# Editing an antibody Fv against a phage tail assembly chaperone

The target was a phage tail assembly chaperone protein from the Rhizobium/Agrobacterium group, or possibly one domain of it. The site spanned helices and adjoining loops, mixing charged, polar and aromatic side chains.

Target sequence: MPFALVIDGVVDTISFEDRSDDSEWVQVATGVFGGFIRQEDGSFLPPDQPPSSPTITDYENAIQNLVDSTAREKQFRDGVTLASYTASTKPKWAAEAQAFVVWRDNVWFYAYGELAKVQAGQRPQPTVDQFLGEIAPISWPVA

Starting Fv: VH: QVQLQESGPGLVEPSGTLSLTCAVSGGSINSGGAWTWVRQTPGTGLEWIGEIYSDGTTAYNPSLKSRVTISVDKSKNQFSLKLSSVIAADTAAYYCARFSYMLGRGGYWGQGTLVTVSS VL: DIQMTQSPSSLSASVGDRVSITCRASQNIESFLNWYQQKPGKAPKLLINAASNLQSGVPSRVSGSGSGTDFTLTISSLQSEDFATYYCQQFMMLHLTFGQGTKVEIK

A model of the two together, with the target as the first chain:
């Protein structure tokens, strides 16, 4: 494993010679380069380590979880099972399923519209929690 | 393909806490679906205990809800079961499983582990 | 909660026999029903998903039918590996519930 000369917490020089006899040199993993910054745990990261931003899939998964958990408010296992009852002969289930399908479709319509604005630079990218907070709650039919 | 393995003590004293862990390999615990615990006795058959979803929310069997906690450790790719105040009737084979949200597929089960409640 | 009732509780049969197992749900569950096979000391194995969808690797002699409240698992020509206990399971409601099981024994 190579050695790094570290000055003020920043990698100055990489050596493949054994420098263990010099306290200014630290043994580092392969792939550490000059300009890398020493962390408090002793690891080294590039100087512009970007934070992990949500992907489109992260938003989609969060919205799908919201959709399914909303169905569970009415004790259905998920959105697919609740949505199957729009024509149920049980009026309560039919009403709940119909309200759910309208809401679910509006949720996805809103979500993709707003994410397109993010991709086009027309709004700042929200956290997943902020984005879920923008979604209007369902109005369940009165029992 | 997803594989699940239960681990934990096979013997628990009455009034103690049953504690099991399910290790998930061949897939991420952050993927969708339900991460589920089921138990089985010859007298009561298969009984759903509860499950945890990727957003950290849980659902529990109402008859067990006051005693059950299911949690996830994403860094270890594991989920776990705690059942408090155990009695002899809690002696069972305990299975962890993964069910899909869509279609309700219960295609991934652990091998099961017997837990005996006895002094 | 949705109660699942299987019939019969057990049956004895010979290789080559046609067997049928019924499952009744206490409420309409449409087709949200699974069938499992379990052998001693093993976890349940999914055979049929959503009333009639045969899982990969399950022989074609196994089939499922029904919807609403009444469901049937059929094995058209019983083989030695089919001696096991069979369970139905509804997955419409959040609280998953299983039938009490049907043990298929060699005659």

Every structure and effect described here came from computational prediction rather than measurement. Numbering is sequential along each chain; antibody residues carry VH or VL, and unprefixed residues belong to the target.

In the starting model, VH Glu51 formed a salt bridge with Arg77, and VH Ser54 hydrogen-bonded to Asn65. CDR-L3 ran along the target loop from Gln75 to Arg77, while CDR-L1 lay against Thr81, Ser84, Tyr85 and Trp93. Each variant was compared with the template, meaning the best design so far, initially the starting Fv.

## VH Y53D and VL F32Y

With VH Y53D and VL F32Y, predicted binding was greatly reduced. VH Tyr53 in CDR-H2 had rested against Arg72, and VL Phe32 in CDR-L1 against Thr81 and Ser84. Aspartate offered arginine a complementary charge but no broad ring, while the new tyrosine hydroxyl may have crowded the target helix. The variant could not be placed reliably, so both explanations are inferences.

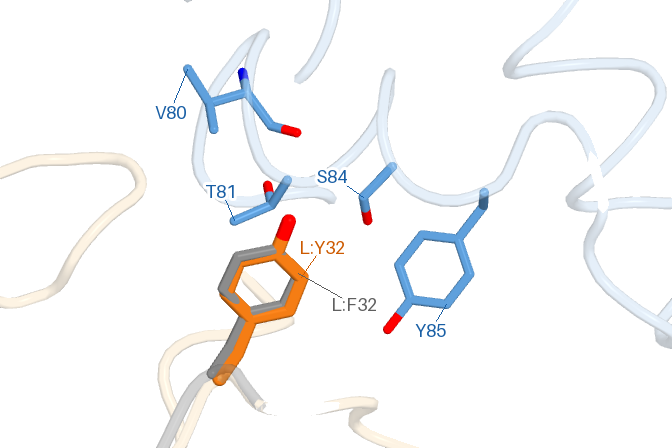
VL F32Y is overlaid on the template pose near Thr81, Ser84 and Tyr85, with the old side chain gray, the new one orange and target residues blue. Only one of the repeated predictions is pictured each time, with dashes for its possible hydrogen bonds; the text goes by what most predictions agree on, which may be fewer bonds.

## VH Y53H and VL L96E

Pairing VH Y53H with VL L96E weakened the modelled interaction. Histidine shrank the ring that had met Arg72, and glutamate replaced a CDR-L3 leucine lying against Arg77. No dependable pose emerged to support a new salt bridge. Arg77, already paired with VH Glu51, may have been better served by a nonpolar neighbour.

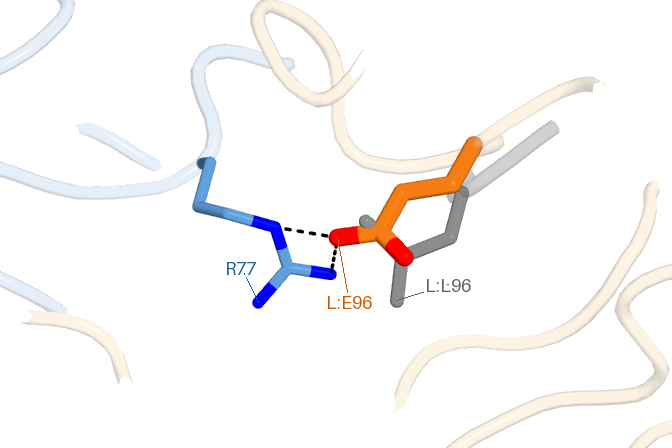
VL L96E is shown beside Arg77.

## VH Y101S and VL L94D

The edits VH Y101S and VL L94D sharply reduced predicted binding. VH Tyr101 in CDR-H3 had only grazed Arg72 and Asp78. VL Leu94 in CDR-L3 was more deeply engaged, packing against Arg72 and Gln75 while its backbone hydrogen-bonded to Gln75 and Arg77. The new geometry was uncertain, but a short, strongly hydrated aspartate would plausibly replace that packing poorly.

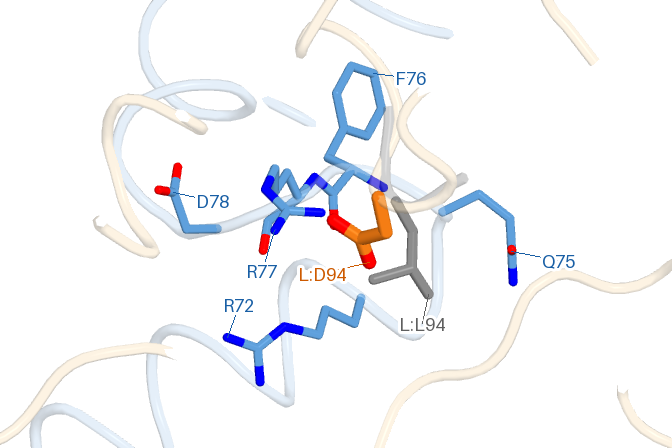
VL L94D is superimposed on the template pose among Arg72, Gln75, Arg77 and Asp78.

## VH Y101W and VL L96M

Combining VH Y101W and VL L96M made the modelled interaction weaker. Tryptophan enlarged a ring at the fringe of Arg72 and Asp78, and methionine replaced the branched leucine beside Arg77 with a more flexible chain. Retaining hydrophobic character was apparently insufficient, though without a trustworthy pose neither edit could be blamed.

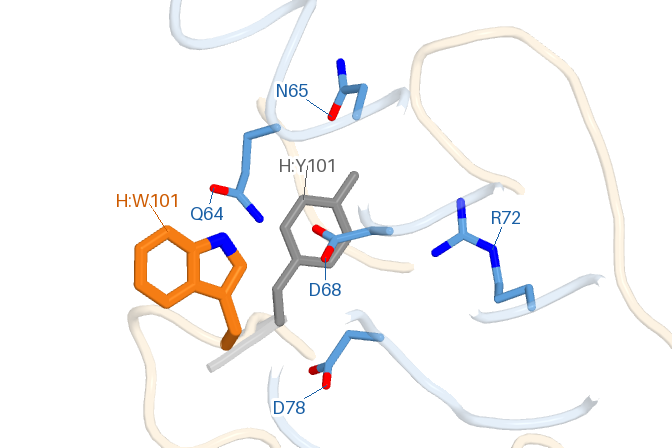
VH Y101W appears with Gln64, Asp68, Arg72 and Asp78.

## VH Y53W and VL L94I

After VH Y53W and VL L94I, predicted binding fell. Both original side chains had touched Arg72, and both replacements changed shape: tryptophan is bulkier than tyrosine, and isoleucine branches nearer the backbone than leucine. Either might have disturbed the fit around that arginine, but the new contacts were unresolved.

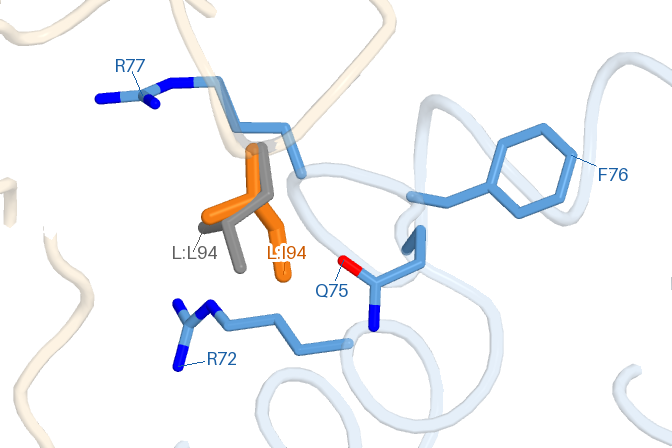
VL L94I is laid onto the template pose beside Arg72, Gln75, Phe76 and Arg77.

## VH Y53N and VH F99L

The variant carrying VH Y53N and VH F99L had a weaker modelled interaction. It gave up the ring against Arg72 and a CDR-H3 ring that had brushed Arg77, and its placement was unreliable. Aromatic faces can accommodate arginine's flat, charged end, so their loss was a plausible cost.

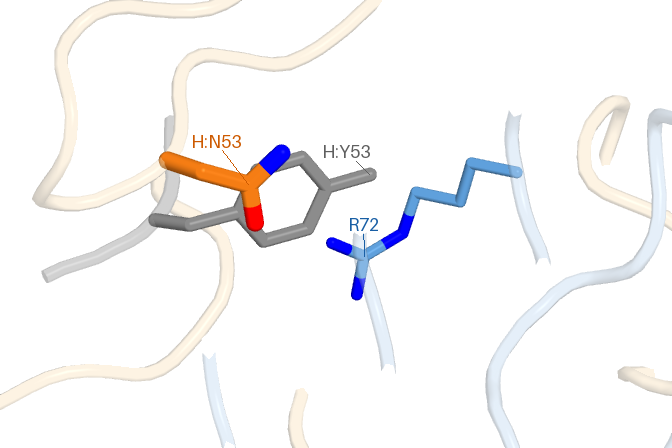
VH Y53N is drawn next to Arg72.

## VL L94I and VL L96G

Together, VL L94I and VL L96G reduced predicted binding. Glycine removed the side chain that had leaned on Arg77, while isoleucine reshaped the one meeting Arg72 and Gln75. Glycine may also have loosened CDR-L3, although the model was too uncertain to show this.

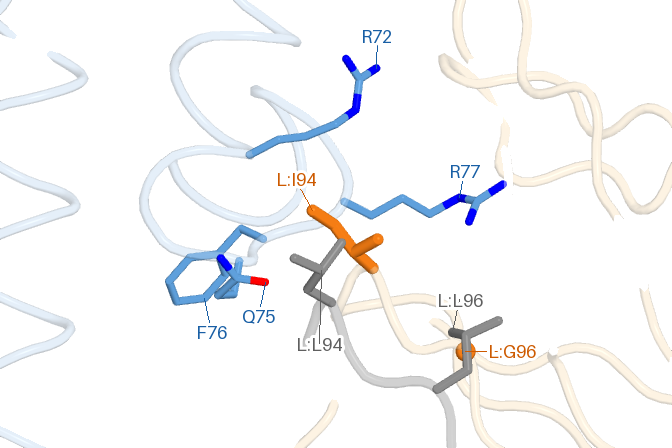
VL L94I and VL L96G are shown with Arg72, Gln75, Phe76 and Arg77.

## VL I29L and VL L94E

With VL I29L and VL L94E, the modelled interaction became much weaker. VL Ile29 in CDR-L1 had scarcely reached Tyr85, making the loss of the well-packed VL Leu94 the likelier cause. As with aspartate, an acid near Arg72 brought no evident compensation, and no clear binding geometry emerged.

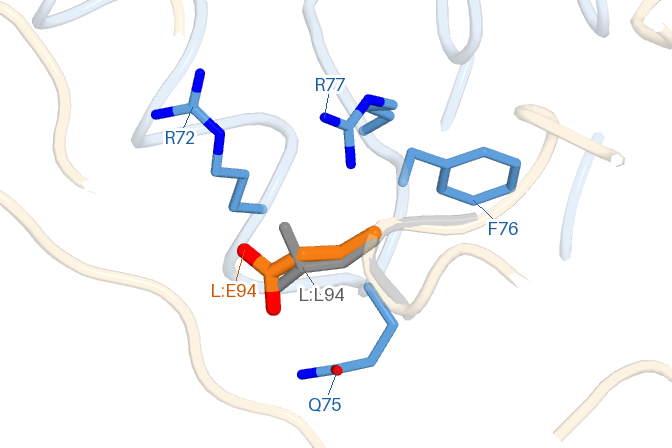
VL L94E is overlaid on the template pose near Arg72, Gln75 and Arg77.

## VH Y53E and VL L94Q

Introducing VH Y53E and VL L94Q greatly reduced predicted binding. Both side chains that had packed against Arg72 became flexible and polar, and the pose was left undefined. Every variant with a polar replacement for VL Leu94 had now lost more than those with isoleucine. This suggested a preference for nonpolar bulk, although each carried another edit.

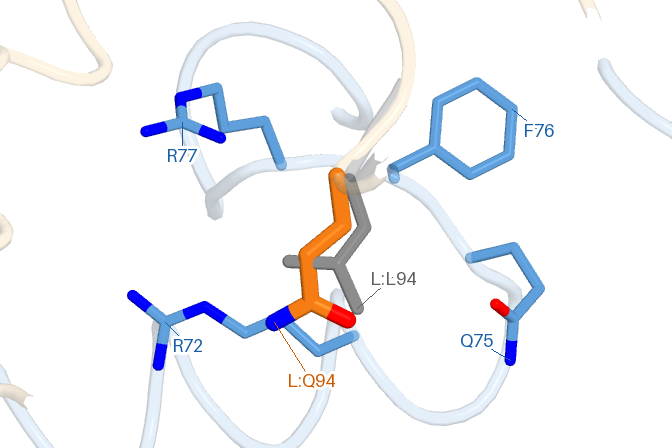
VL L94Q is set on the template pose alongside Arg72, Gln75 and Arg77.

## VH Y53F and VL N28G

The pair VH Y53F and VL N28G weakened the modelled interaction. Phenylalanine kept the ring that had faced Arg72 but lacked its hydroxyl. VL Asn28 in CDR-L1 had hydrogen-bonded to Tyr85 through its backbone, which glycine could also do, though perhaps less steadily. With no reliable pose, the contacts did not explain the loss.

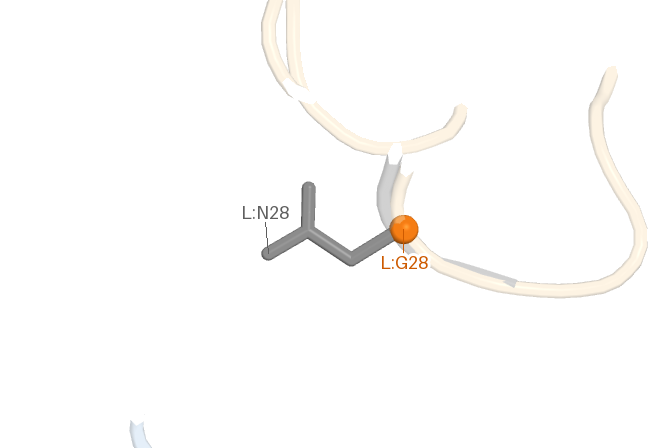
VL N28G is laid onto the template pose, with no target residue near enough to draw.

## VH A34Y and VL M92A

With VH A34Y and VL M92A, predicted binding was greatly improved, and this variant became the template. VH Ala34 in CDR-H1 had hardly reached Arg77. Tyrosine packed against that arginine and hydrogen-bonded to Asp78, its ring and hydroxyl suiting the adjacent basic and acidic residues.

In CDR-L3, VL Met92 had rested on Tyr85 and Trp93. Alanine surrendered that packing, kept the main-chain hydrogen bond with Arg77 and added one from its backbone to Thr81. The smaller side chain may have allowed a closer approach.

The pose also shifted. VH Tyr101 now met Gln64 and hydrogen-bonded to Asp68, VL Glu30 gained a hydrogen bond to Ser84, and VL Met93 lost its packing against Gln75. Neither edit was tested alone, so the gain belonged to the pair.

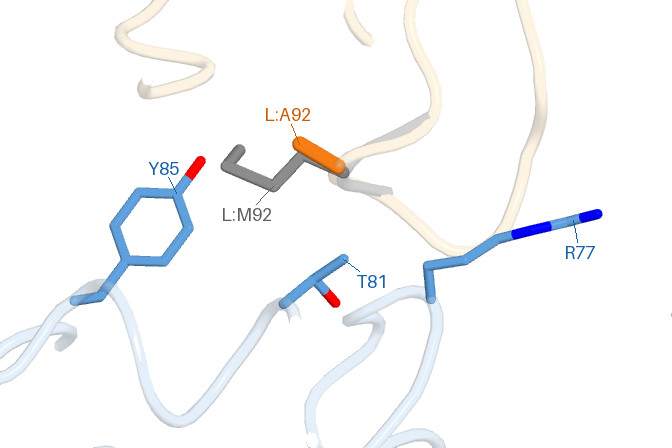
VL M92A is shown in an overlay with Arg77, Thr81 and Tyr85.

## VH S28N and VH Y101F

Adding VH S28N and VH Y101F left predicted binding essentially unchanged, and the template was retained. VH position 28 in CDR-H1 made no persistent target contact before or after. VH Phe101 lost the tyrosine's contacts with Gln64 and Asp68 and merely skimmed Asp78. As the pose shifted, VH Tyr34 gained a hydrogen bond to Arg72, which may have offset the loss.

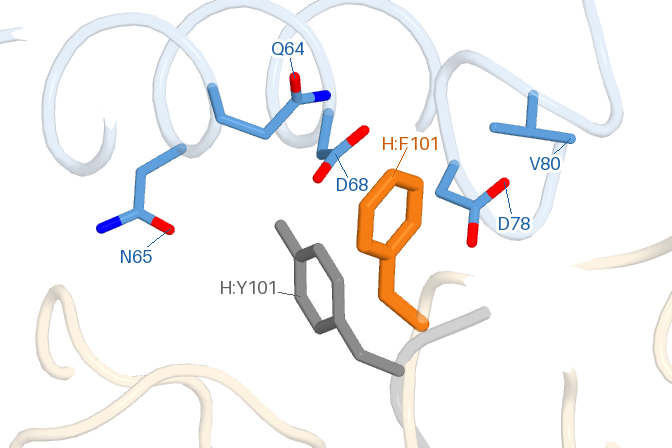
VH Y101F is drawn with Gln64, Asp68, Asp78 and Val80.

## VH G27I and VL A92Y

The combination of VH G27I and VL A92Y made the modelled interaction far weaker. VH Gly27 in CDR-H1 had no lasting target contact, whereas the backbone of VL Ala92 bonded to Arg77 and Thr81. A bulky tyrosine may have obstructed that close approach. The pose was uncertain, however, and replacing glycine could also have strained CDR-H1.

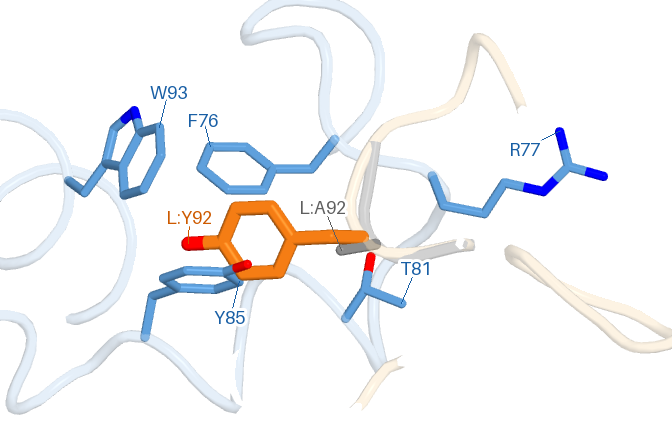
VL A92Y is superimposed on the template pose near Arg77, Thr81, Tyr85 and Trp93.

## VH Y101F and VL F32V

When VH Y101F was paired with VL F32V, predicted binding dropped steeply. VH Y101F again removed the hydroxyl available to Asp68, but its earlier tolerance pointed to VL F32V as the main cause. Valine was probably too short to replace the ring against Thr81 and Ser84, though no dependable structure confirmed this.

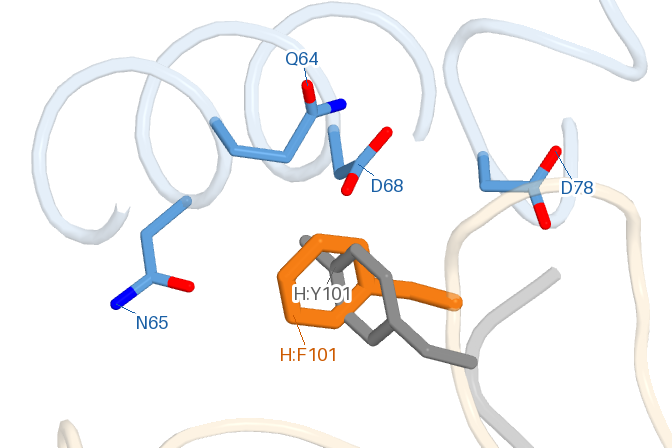
VH Y101F appears beside Gln64, Asn65, Asp68 and Asp78.

## VH S28Y and VL A92D

The edits VH S28Y and VL A92D greatly weakened the modelled interaction. VH Ser28 had no steady contact and had tolerated asparagine, so suspicion fell on VL Asp92. The variant's placement was unclear, but burying a charge beside the backbone bonds to Arg77 and Thr81 would probably have been costly.

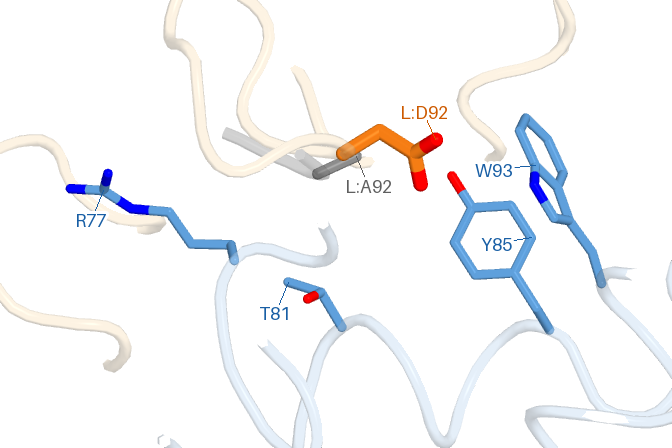
VL A92D is overlaid on the template pose among Arg77, Thr81, Tyr85 and Trp93.

## VH L103P and VL F91Y

With VH L103P and VL F91Y, the modelled interaction grew stronger, and both edits entered the template. VH Leu103 in CDR-H3 had brushed Val80, whereas proline made no regular contact. VL position 91 in CDR-L3 touched Arg77 and Thr81 only lightly with either ring. Elsewhere, VL Phe32 gained packing against Val80. Contacts at the edited positions did not explain the gain; proline may have stiffened its loop, or either edit may have repositioned neighbours.

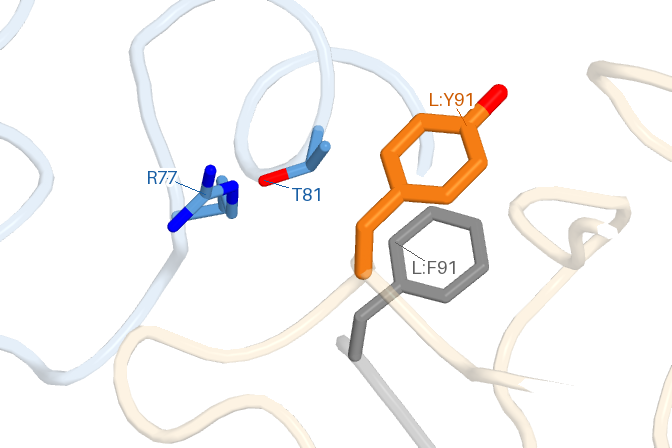
VL F91Y is shown with Arg77 and Thr81.

## The design with VH A34Y, VH L103P, VL F91Y and VL M92A

This last template was the best design overall, with a confidently modelled interface and predicted binding greatly improved over the start.

Final Fv: VH: QVQLQESGPGLVEPSGTLSLTCAVSGGSINSGGYWTWVRQTPGTGLEWIGEIYSDGTTAYNPSLKSRVTISVDKSKNQFSLKLSSVIAADTAAYYCARFSYMPGRGGYWGQGTLVTVSS VL: DIQMTQSPSSLSASVGDRVSITCRASQNIESFLNWYQQKPGKAPKLLINAASNLQSGVPSRVSGSGSGTDFTLTISSLQSEDFATYYCQQYAMLHLTFGQGTKVEIK

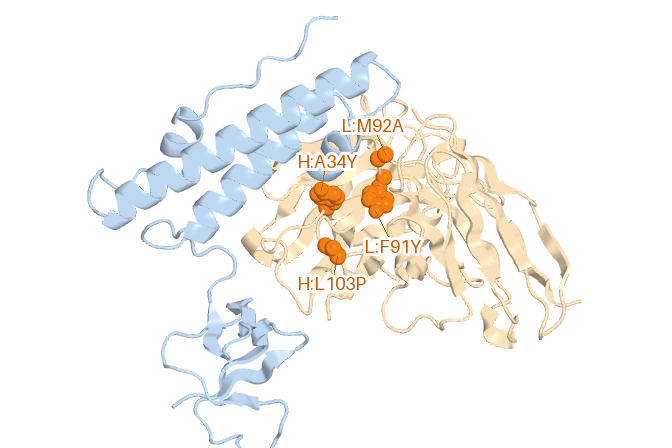
The whole final complex is shown with the target pale blue, the binder pale orange and side chains that differ from the start as orange spheres.

The predictions favored a binder that surrounded the target's Arg72 and Arg77 with aromatic and aliphatic side chains. VH Tyr53 and VL Leu94 flanked Arg72. Arg77 received packing from VH Tyr34 and VL Leu96 and a countercharge from VH Glu51, with VH Tyr34 also bonding to Asp78. CDR-L3 supplied backbone hydrogen bonds through VL Leu94 and a small VL Ala92, while VL Met93 lay against Phe76 and Trp93. The ring of VL Phe32 covered Val80, Thr81 and Ser84, and VH Ser54, VL Asn28 and VL Glu30 added hydrogen bonds to the helical parts of the site.

The predictions disfavored variants with polar residues at VL 94, tyrosine or aspartate at VL 92, or any tested replacement of VH Tyr53, VL Phe32, VL Leu94 or VL Leu96, even a conservative one. Because edits came in pairs, these preferences remain inferences. Overall, they favored close packing and backbone hydrogen bonds over additional acids near the arginines.